Target, a thioesterase family protein from Alistipes: MARKTEIPIQKRFSDVDSFHHVNNVSQQMYFDVGKVDYYRRVLGEDVLFDRLRIITVATSTSYLGQIRLEDEIAVTTVASKVGNKSVTLAQQLIHTAADGSRRVCSESTSVMVAFDFAAQQAVPVPDAWRKRMLGDGTDSSHSR

Starting design, a 63-residue minibinder: SPFRLDAEALLAFIQENMPGAKNILLMPEALKDPEKGTPEFRKLFEANGIKFFLEDKFKYEPQ

Structure prediction before any mutation:
């Protein structure tokens, strides 16, 4: 299975609008927190400062349910596709209710590219990154 | 023109990797000069049912 990360989100009063719901700009920031957390834990901390990085090309978000300031929320992140030079990250903003039930409040899909900043071009996703993102999902990984 | 060709390649890439997306937030750091909000780029995406915005430039949509 592809490696999935989850990070709790701490909200502030400035994150909500006058109707007491978390605004869409704040939700985009939460998804970004999820991406940074995913890069560090899955790809390694050096990916943010190295010549070879993963950068977002485009993102698309669906806002499915309202989030209140008191709601306990977290962002999940997983690679739904790893192409030759690209990675698609699927993210969900999840509310966990007091009874432990979970609801998807928003979904976000981001297309990322492995990028060489010295050469200023997209490059193939390193095999190490591919294995770290998808490694739990292969039978050969489990059979060894 | 290089802008038109780059926009068509990017559109195909987005449609392959984000099927059904209607509203796309593009990251400026990922774009080369030909893709930075040209009218031709925007027209091509909108003709295919996709609105796009630059992440740092919601108020600076392509003019």
């Amino acid at each position: 299975m592809a490696r999935k990360t989850e990070i709790p989100i701490q909200k502030r009063f400035s994150d909500v609008d006058s109707f007491h719901h978390v605004n869409n700009v704040s939700q985009q920031m939460y998804f970004d927190v999820g991406k940074v957390d995913y890069y560090r834990r899955v790809l390694g901390e050096d990916v943010l400062f190295d010549r070879l990085r993963i950068i977002t090309v485009a993102t698309s978000t669906s806002y499915l349910g309202q989030i209140r300031l008191e709601d306990e929320i977290a962002v999940t992140t997983v690679a739904s596709k790893v192409g030759n030079k690209s990675v698609t990250l699927a993210q969900q903003l999840i509310h966990t209710a007091a009874d432990g039930s979970r609801r998807v409040c928003s979904e976000s899909t981001s297309v990322m590219v492995a990028f060489d900043f010295a050469a200023q071009q997209a490059v193939p996703v390193p095999d190490a990154w591919r294995k770290r993102m998808l490694g739990d999902g292969t039978d050969s990984s489990h059979s060894r | 023109s290089p802008f038109r060709l780059d926009a068509e390649a990017l559109l195909a890439f987005i449609q392959e990797n984000m099927p059904g997306a209607k509203n796309i937030l593009l990251m400026p750091e990922a774009l080369k000069d030909p893709e930075k909000g040209t009218p031709e780029f925007r027209k091509l995406f909108e003709a295919n049912g996709i609105k796009f915005f630059l992440e740092d430039k919601f108020k600076y949509e392509p003019q």

The site lies mainly on the target's β-strands. Binder N23, L25 and M27 run alongside target V57 to S60, held by backbone hydrogen bonds. Binder F13 and N17, in helix 1, and M18, just beyond it, cover the surface around target V111, while binder E16 forms a salt bridge with target K81.

All structures here are models, and every binding outcome is predicted from them, not measured. Each mutant is built on and compared with the template, the best design so far. Residues belong to the binder unless marked as the target's.

## Mutant 1: A21P

A21P has a negative predicted effect. The loop alanine only grazes target S60, yet with proline the binder cannot be placed reliably. Proline may force an unsuitable bend on the loop leading into strand 1.

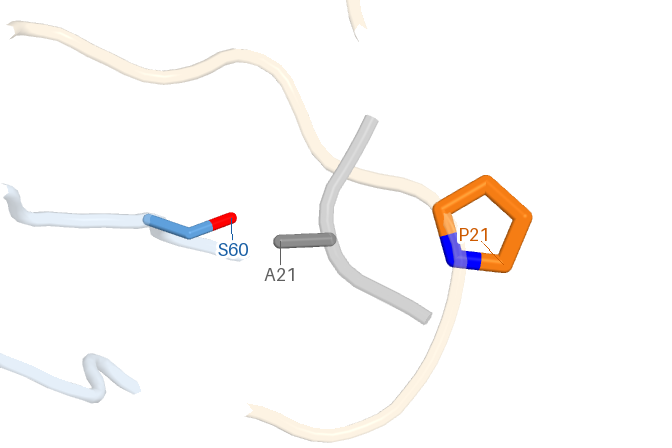
A21P near target S60, with the old side chain gray, the new one orange and target residues blue. The close-ups each come from a single predicted structure, whose polar contacts are dashed; a bond that most other predictions lack is treated as absent in the text.

## Mutant 2: P2L

With P2L, computed binding is essentially unchanged. The proline, in the N-terminal loop, has no lasting target contact, and leucine merely brushes target K85, V113 and A122, apparently too lightly to matter. The starting design remains the template.

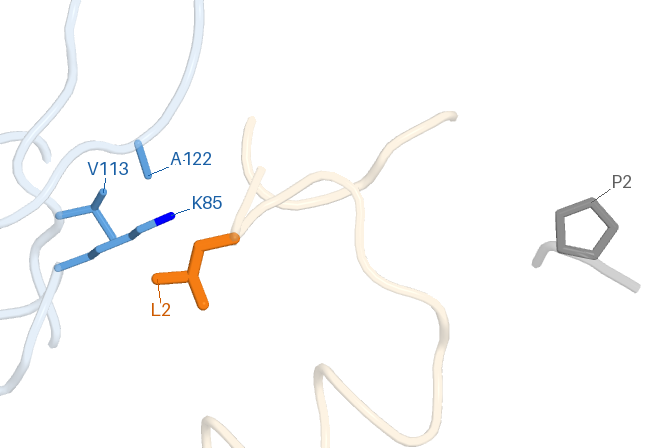
P2L near target K85, V113 and A122, with the old binder laid onto the new pose.

## Mutant 3: F13Y+L25A+K32R

Computed binding goes down with F13Y+L25A+K32R. In the template, F13 rests against target S86, V111 and V113, L25 pairs its backbone with target T59, and loop residue K32 has no steady partner. The mutant yields no dependable pose. Burying a tyrosine hydroxyl beside valines could be costly, but no swap can be singled out.

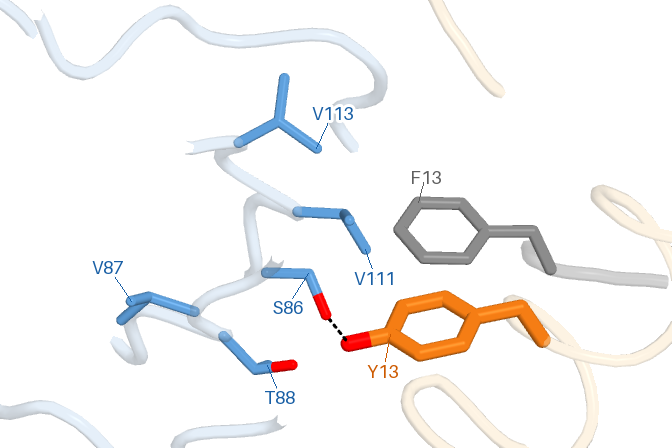
F13Y with target S86, V87, T88, V111 and V113.

## Mutant 4: M27S

M27S has a positive predicted effect and enters the template. At this loop position after strand 1, serine keeps the backbone hydrogen bond and packing with target V57 but gives up methionine's contact with target T56. Elsewhere, Y60 gains contact with target N23 and V25, and E61 makes a backbone hydrogen bond to target N24. The smaller side chain may let the binder settle in a way that engages its tail.

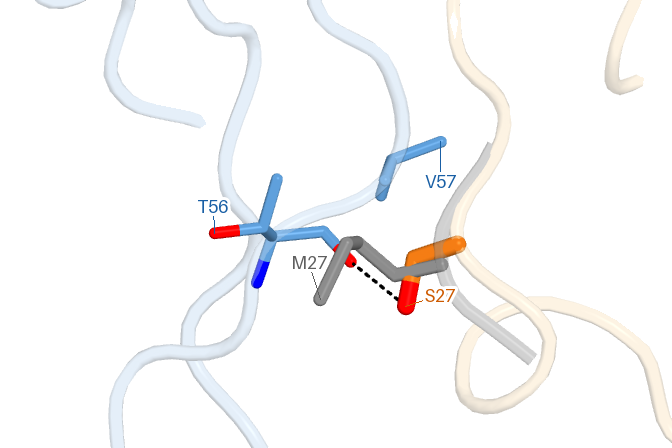
M27S beside target T56 and V57.

## Mutant 5: N48K

Computed binding goes up with N48K, and the swap is carried forward. Neither residue at this helix 2 position contacts the target steadily, so the effect is presumably indirect. N23 gains a hydrogen bond to the backbone of target T61, which may secure the strand pairing, while M18 loses contact with target T59 and S60.

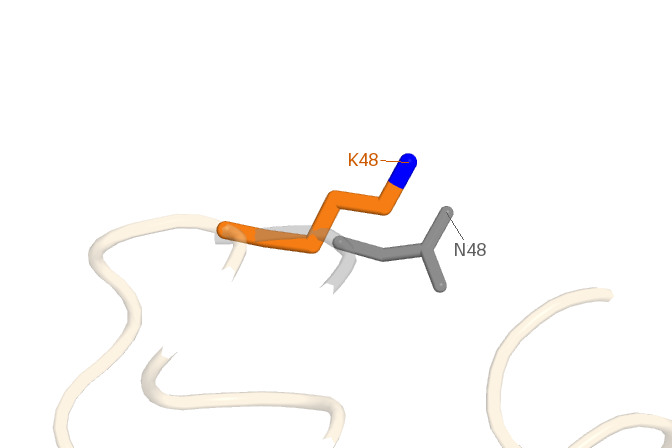
N48K, with no target residue close enough to draw.

## Mutant 6: N17E+L25N+K51P

For N17E+L25N+K51P, the predicted effect is negative. E17 keeps the contact with target V111 and adds a salt bridge to target K81. N25 retains the backbone bond to target T59 but loses leucine's packing against target Q28 and T59, and F13 slips off target V57. Position 51 has no steady target contact, though proline could disrupt strand 2. These costs may together outweigh the salt bridge.

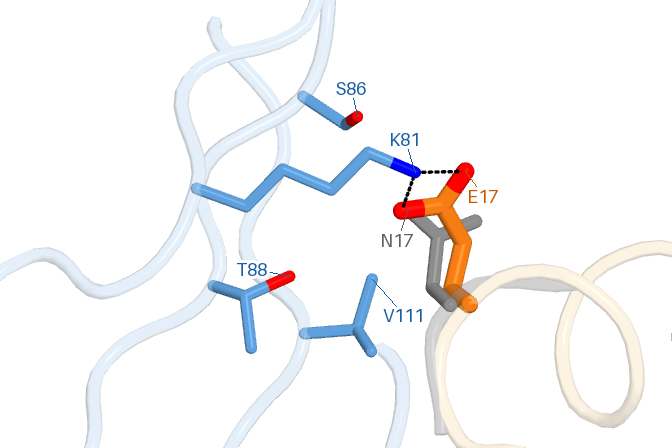
N17E with target K81, S86, T88 and V111.

## Mutant 7: E61K

E61K sends computed binding down. The glutamate, in the C-terminal tail, makes a backbone hydrogen bond to target N24, whereas lysine finds no lasting partner. F58 also leaves target N24 and V25, and N23 loses its bond to target T61. The charge reversal may unsettle the tail and the interface beyond it.

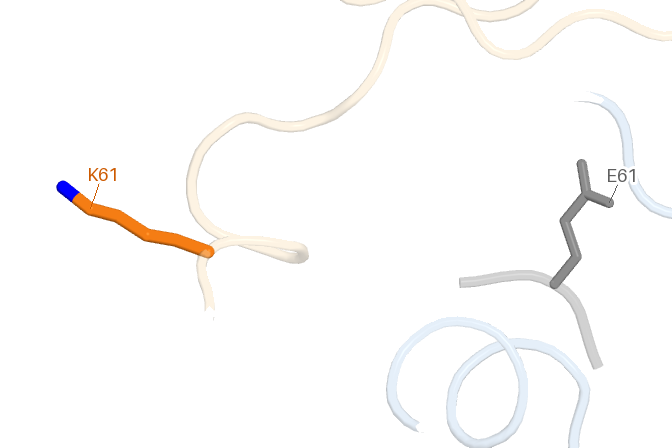
E61K, with the old binder laid onto the new pose and no target residue near enough to draw.

## Mutant 8: I24V

The predicted effect of I24V is negative. Both side chains, in strand 1, only skim target A58, T59 and S60. M18 regains target T59 and S60, but hydrogen bonds from N23 to target T61 and from Q63 to target Q66 disappear. Isoleucine's extra carbon may help support the strand.

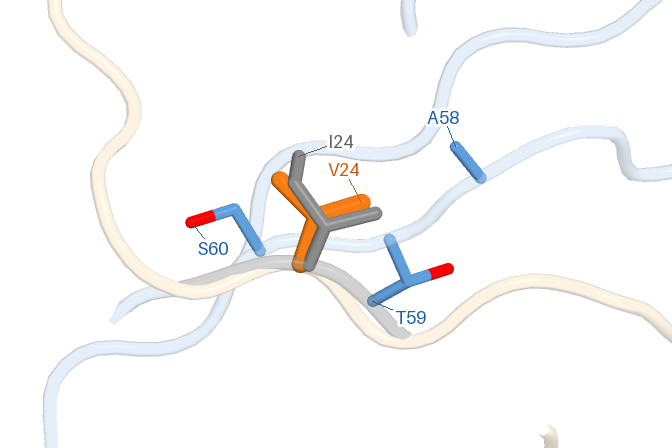
I24V beside target A58, T59 and S60.

## Mutant 9: L10F+F13Y+A21I

With L10F+F13Y+A21I, computed binding goes down sharply. In the template, F13 lies against target V57, S86 and V111, while L10 and A21 lightly touch target V57 and S60, respectively. All the replacements are larger, so crowding is plausible, but the mutant's pose is too uncertain to confirm it.

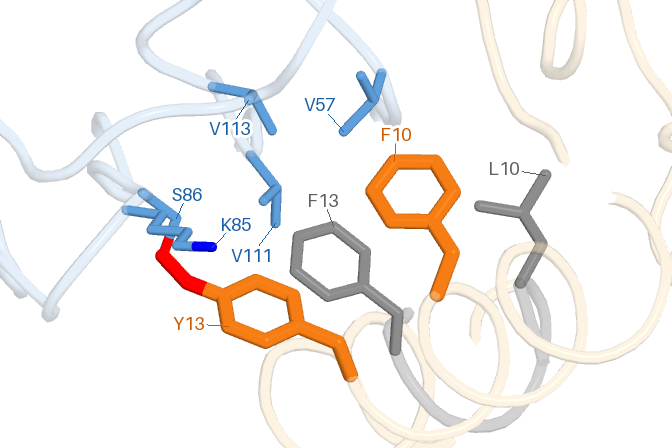
F13Y and L10F with target V57, K85, S86, V111 and V113.

## Mutant 10: A12K+A21P+L25N

A12K+A21P+L25N has a strongly negative predicted effect, and no trustworthy pose emerges. A12, in helix 1, has no steady target contact to lose. A21P is already unfavorable alone, and removing the leucine that meets target Q28 and T59 may add to the damage.

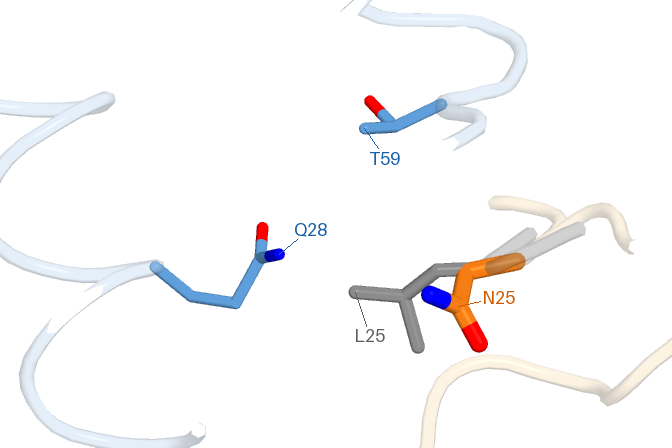
L25N beside target Q28 and T59.

## Mutant 11: L10W

Computed binding goes down with L10W. From helix 1, tryptophan presses on target V57, which leucine hardly reaches, and S27 gains a hydrogen bond to that residue's backbone. However, F13 loses target V57, I14 loses target A58, and N23 loses its bond to target T61. The bulky ring seems to make its contact at its neighbors' expense.

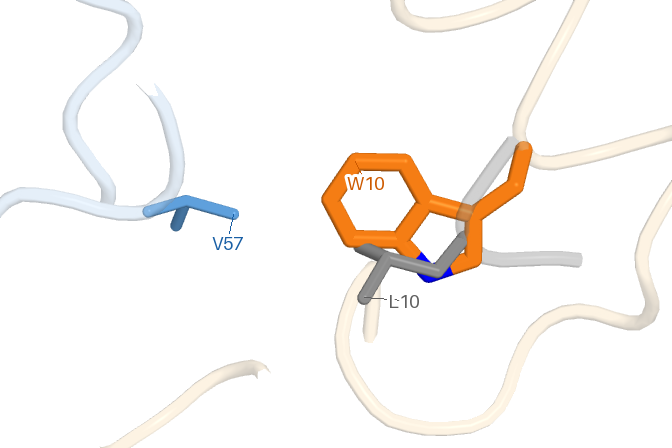
L10W beside target V57.

## Mutant 12: F3Y+A21V+L25K

The predicted effect of F3Y+A21V+L25K is strongly negative. In the template, loop residue F3 lies on target V57 and V113, L25 meets target Q28 and T59, and A21 grazes target S60. The mutant cannot be positioned with confidence. Added polarity at 3 and 25, or branching at 21, could be responsible.

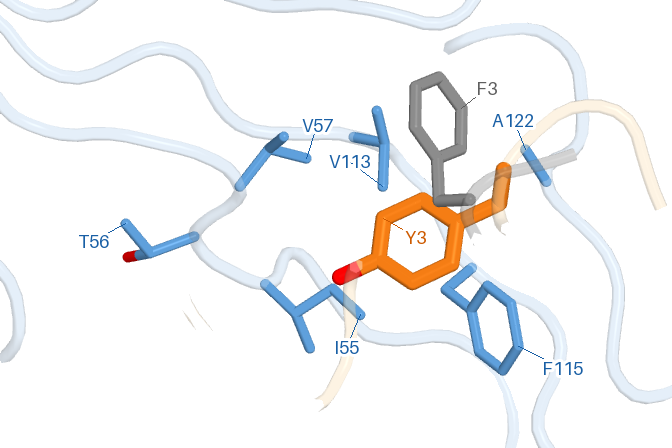
F3Y with target I55, T56, V57, V113, F115 and A122.

## Mutant 13: F45L

F45L sends computed binding up by a large margin and joins the template. Neither side chain at this helix 2 position has a steady target contact. N17 gains a hydrogen bond to target K81 and M18 recovers target T59 and S60, while L25 leaves target Q28 and F58 leaves target N24 and V25. Repacking within the binder may seat helix 1 better, though the contacts do not explain the size of the gain.

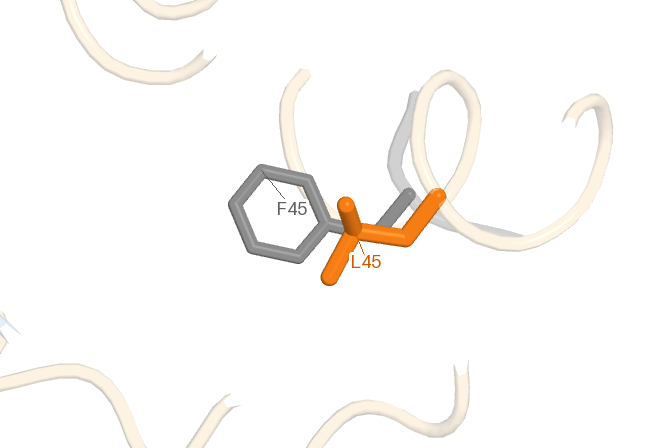
F45L, with no target residue within drawing range.

## Mutant 14: F13L

With F13L, computed binding goes down steeply. Phenylalanine spans target V57, S86 and V111, whereas leucine reaches only target V111. The pose shifts, P2 leaves target K85 and V113, and R4 loses a hydrogen bond to target Q120. New hydrogen bonds from E16, N17 and S27 apparently cannot replace a broad ring on this largely nonpolar patch.

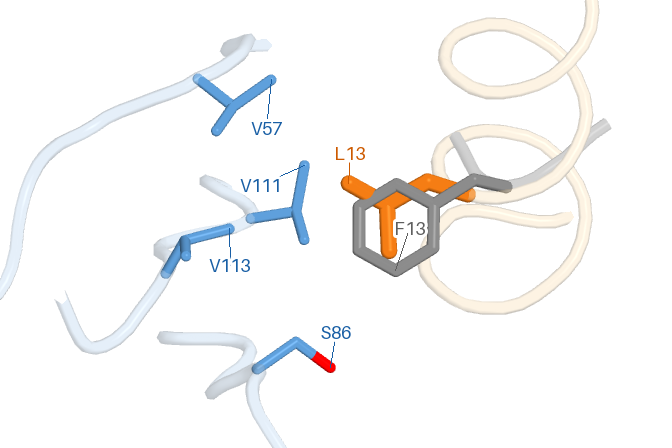
F13L with target V57, S86, V111 and V113.

## Mutant 15: P2L+L25I+A30F

P2L+L25I+A30F has a positive predicted effect, and this mutant becomes the template. Loop residue A30 meets only target V57, but F30 covers target I55, V57 and V113. I25 preserves the backbone bond and packing with target T59. L2 holds only target V113, where proline in the outgoing template also reaches target K85 and A122.

As the pose shifts, S27 gains a hydrogen bond to the backbone of target T56, while F3 loses target I55 and R4 loses target Q120. The wider hydrophobic cover from F30 is a plausible contributor, but no mutant isolates it.

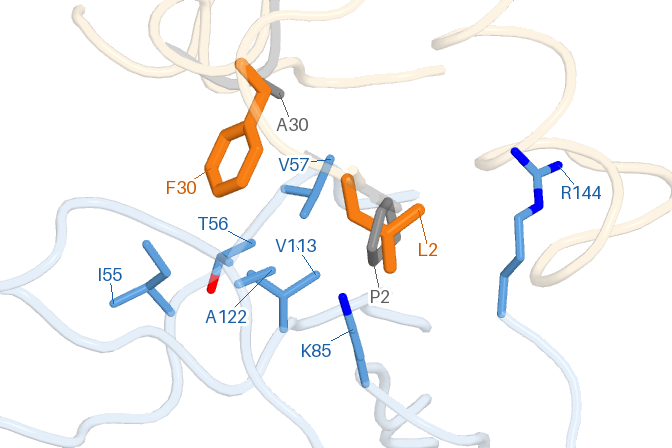
P2L and A30F with target residues including I55, V57, K85, V113 and A122.

## Mutant 16: I14M

For I14M, the predicted effect is strongly negative. Isoleucine in helix 1 sits against target V57 and A58, and methionine keeps only the latter. F13 also loses target V57, and I25 loses its packing with target T59, despite gains such as a salt bridge from E16 to target K81. Branched isoleucine may brace this cluster better than flexible methionine.

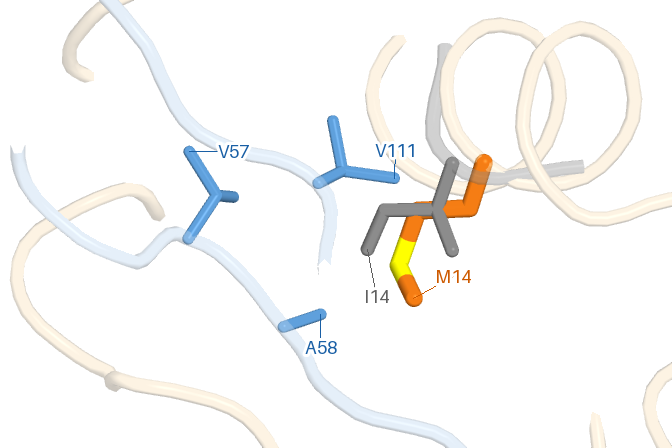
I14M with target V57, A58 and V111.

## Mutant 17: L2W+F13T+I14M

Computed binding goes far down with L2W+F13T+I14M. W2 spreads over target V57, S86, V111 and V113, the patch F13 occupies in the template. T13 makes no lasting contact, M14 only skims target V57 and A58, and M18 and I25 lose their packing against target T59. A ring supplied by the terminal loop seems unable to make up for weakened helix contacts.

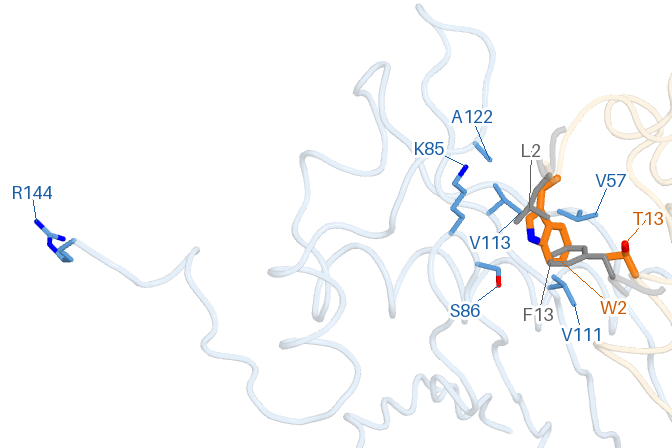
L2W and F13T with target residues including V57, S86, V111 and V113.

## Mutant 18: F3A+F13V+L26F

F3A+F13V+L26F has a large negative predicted effect and leaves the pose unresolved. It removes the F3 ring from target F115 and the F13 ring from the target's valine patch, while enlarging a strand 1 residue that only brushes target V57 and A58. Lost aromatic packing is a likely cause, in line with F13L.

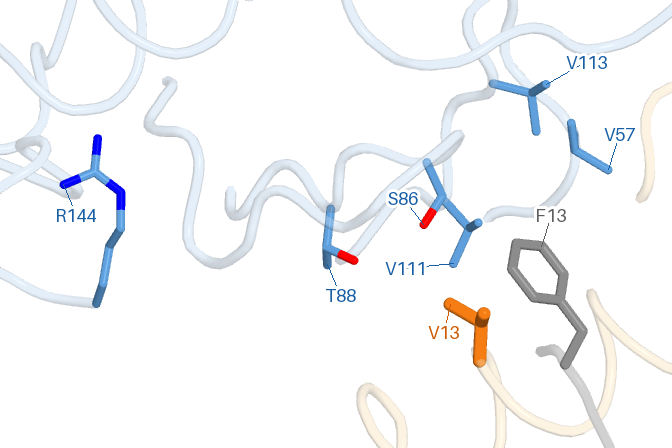
F13V with target V57, S86, T88, V111, V113 and R144.

## Mutant 19: E16R

E16R leaves computed binding about level and is not kept. In this template, either side chain on helix 1 makes only glancing contact with target K81, which may be why reversing the charge matters so little.

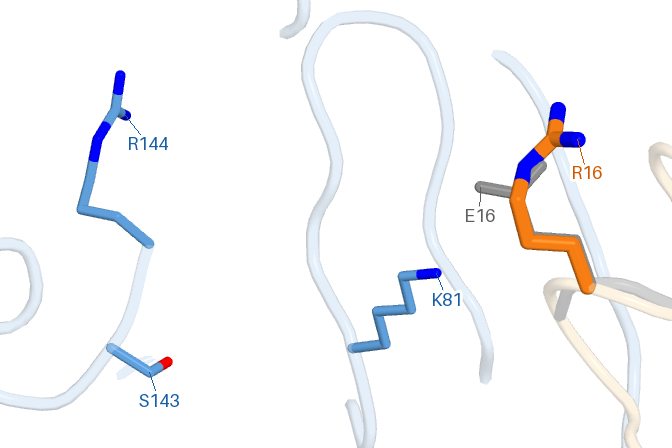
E16R with target K81, S143 and R144.

## The final design and the site's preferences

The best design is mutant 15, carrying P2L+L25I+M27S+A30F+F45L+N48K relative to the start. Its computed binding is far higher than the starting design's, and its interface is modeled with confidence.

Final sequence: SLFRLDAEALLAFIQENMPGAKNIILSPEFLKDPEKGTPEFRKLLEAKGIKFFLEDKFKYEPQ

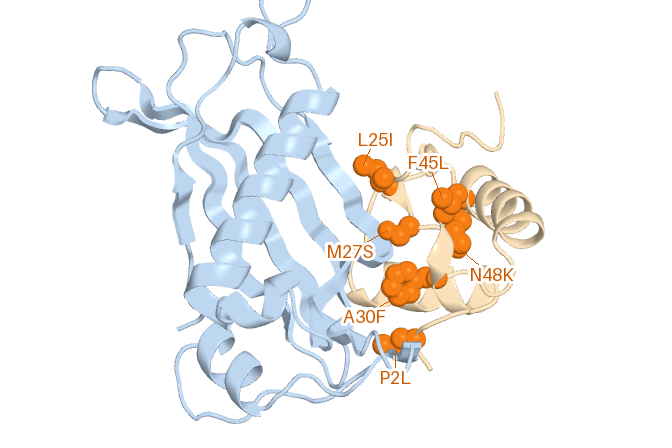
The final complex, with the target pale blue, the binder pale orange and side chains that differ from the start as orange spheres.

The predictions favor a binder that pairs with the target's strand and covers the adjoining hydrophobic surface. N23, I25 and S27 supply hydrogen bonds along target T56 to T61. Small serine is preferred to methionine at 27, and leucine or isoleucine suits 25, although that position changes only in combinations.

On the patch around target V57, V111 and V113, the models favor phenylalanine at 13, supported by isoleucine at 14. M18 extends the cover toward target T109, and polar N17 reaches target K81. Hydrophobic L2, F3 and F30 cover the area of target I55, V113 and F115. Positions with little or no target contact count too, with I24, L45 and K48 preferred.

The predictions argue against replacing F13, and against methionine at 14, tryptophan at 10, proline at 21 or lysine at 61. Branched residues at 21 and polar ones at 25 are also suspect, on evidence from combined swaps. A salt bridge to target K81 does not appear to compensate for lost hydrophobic packing.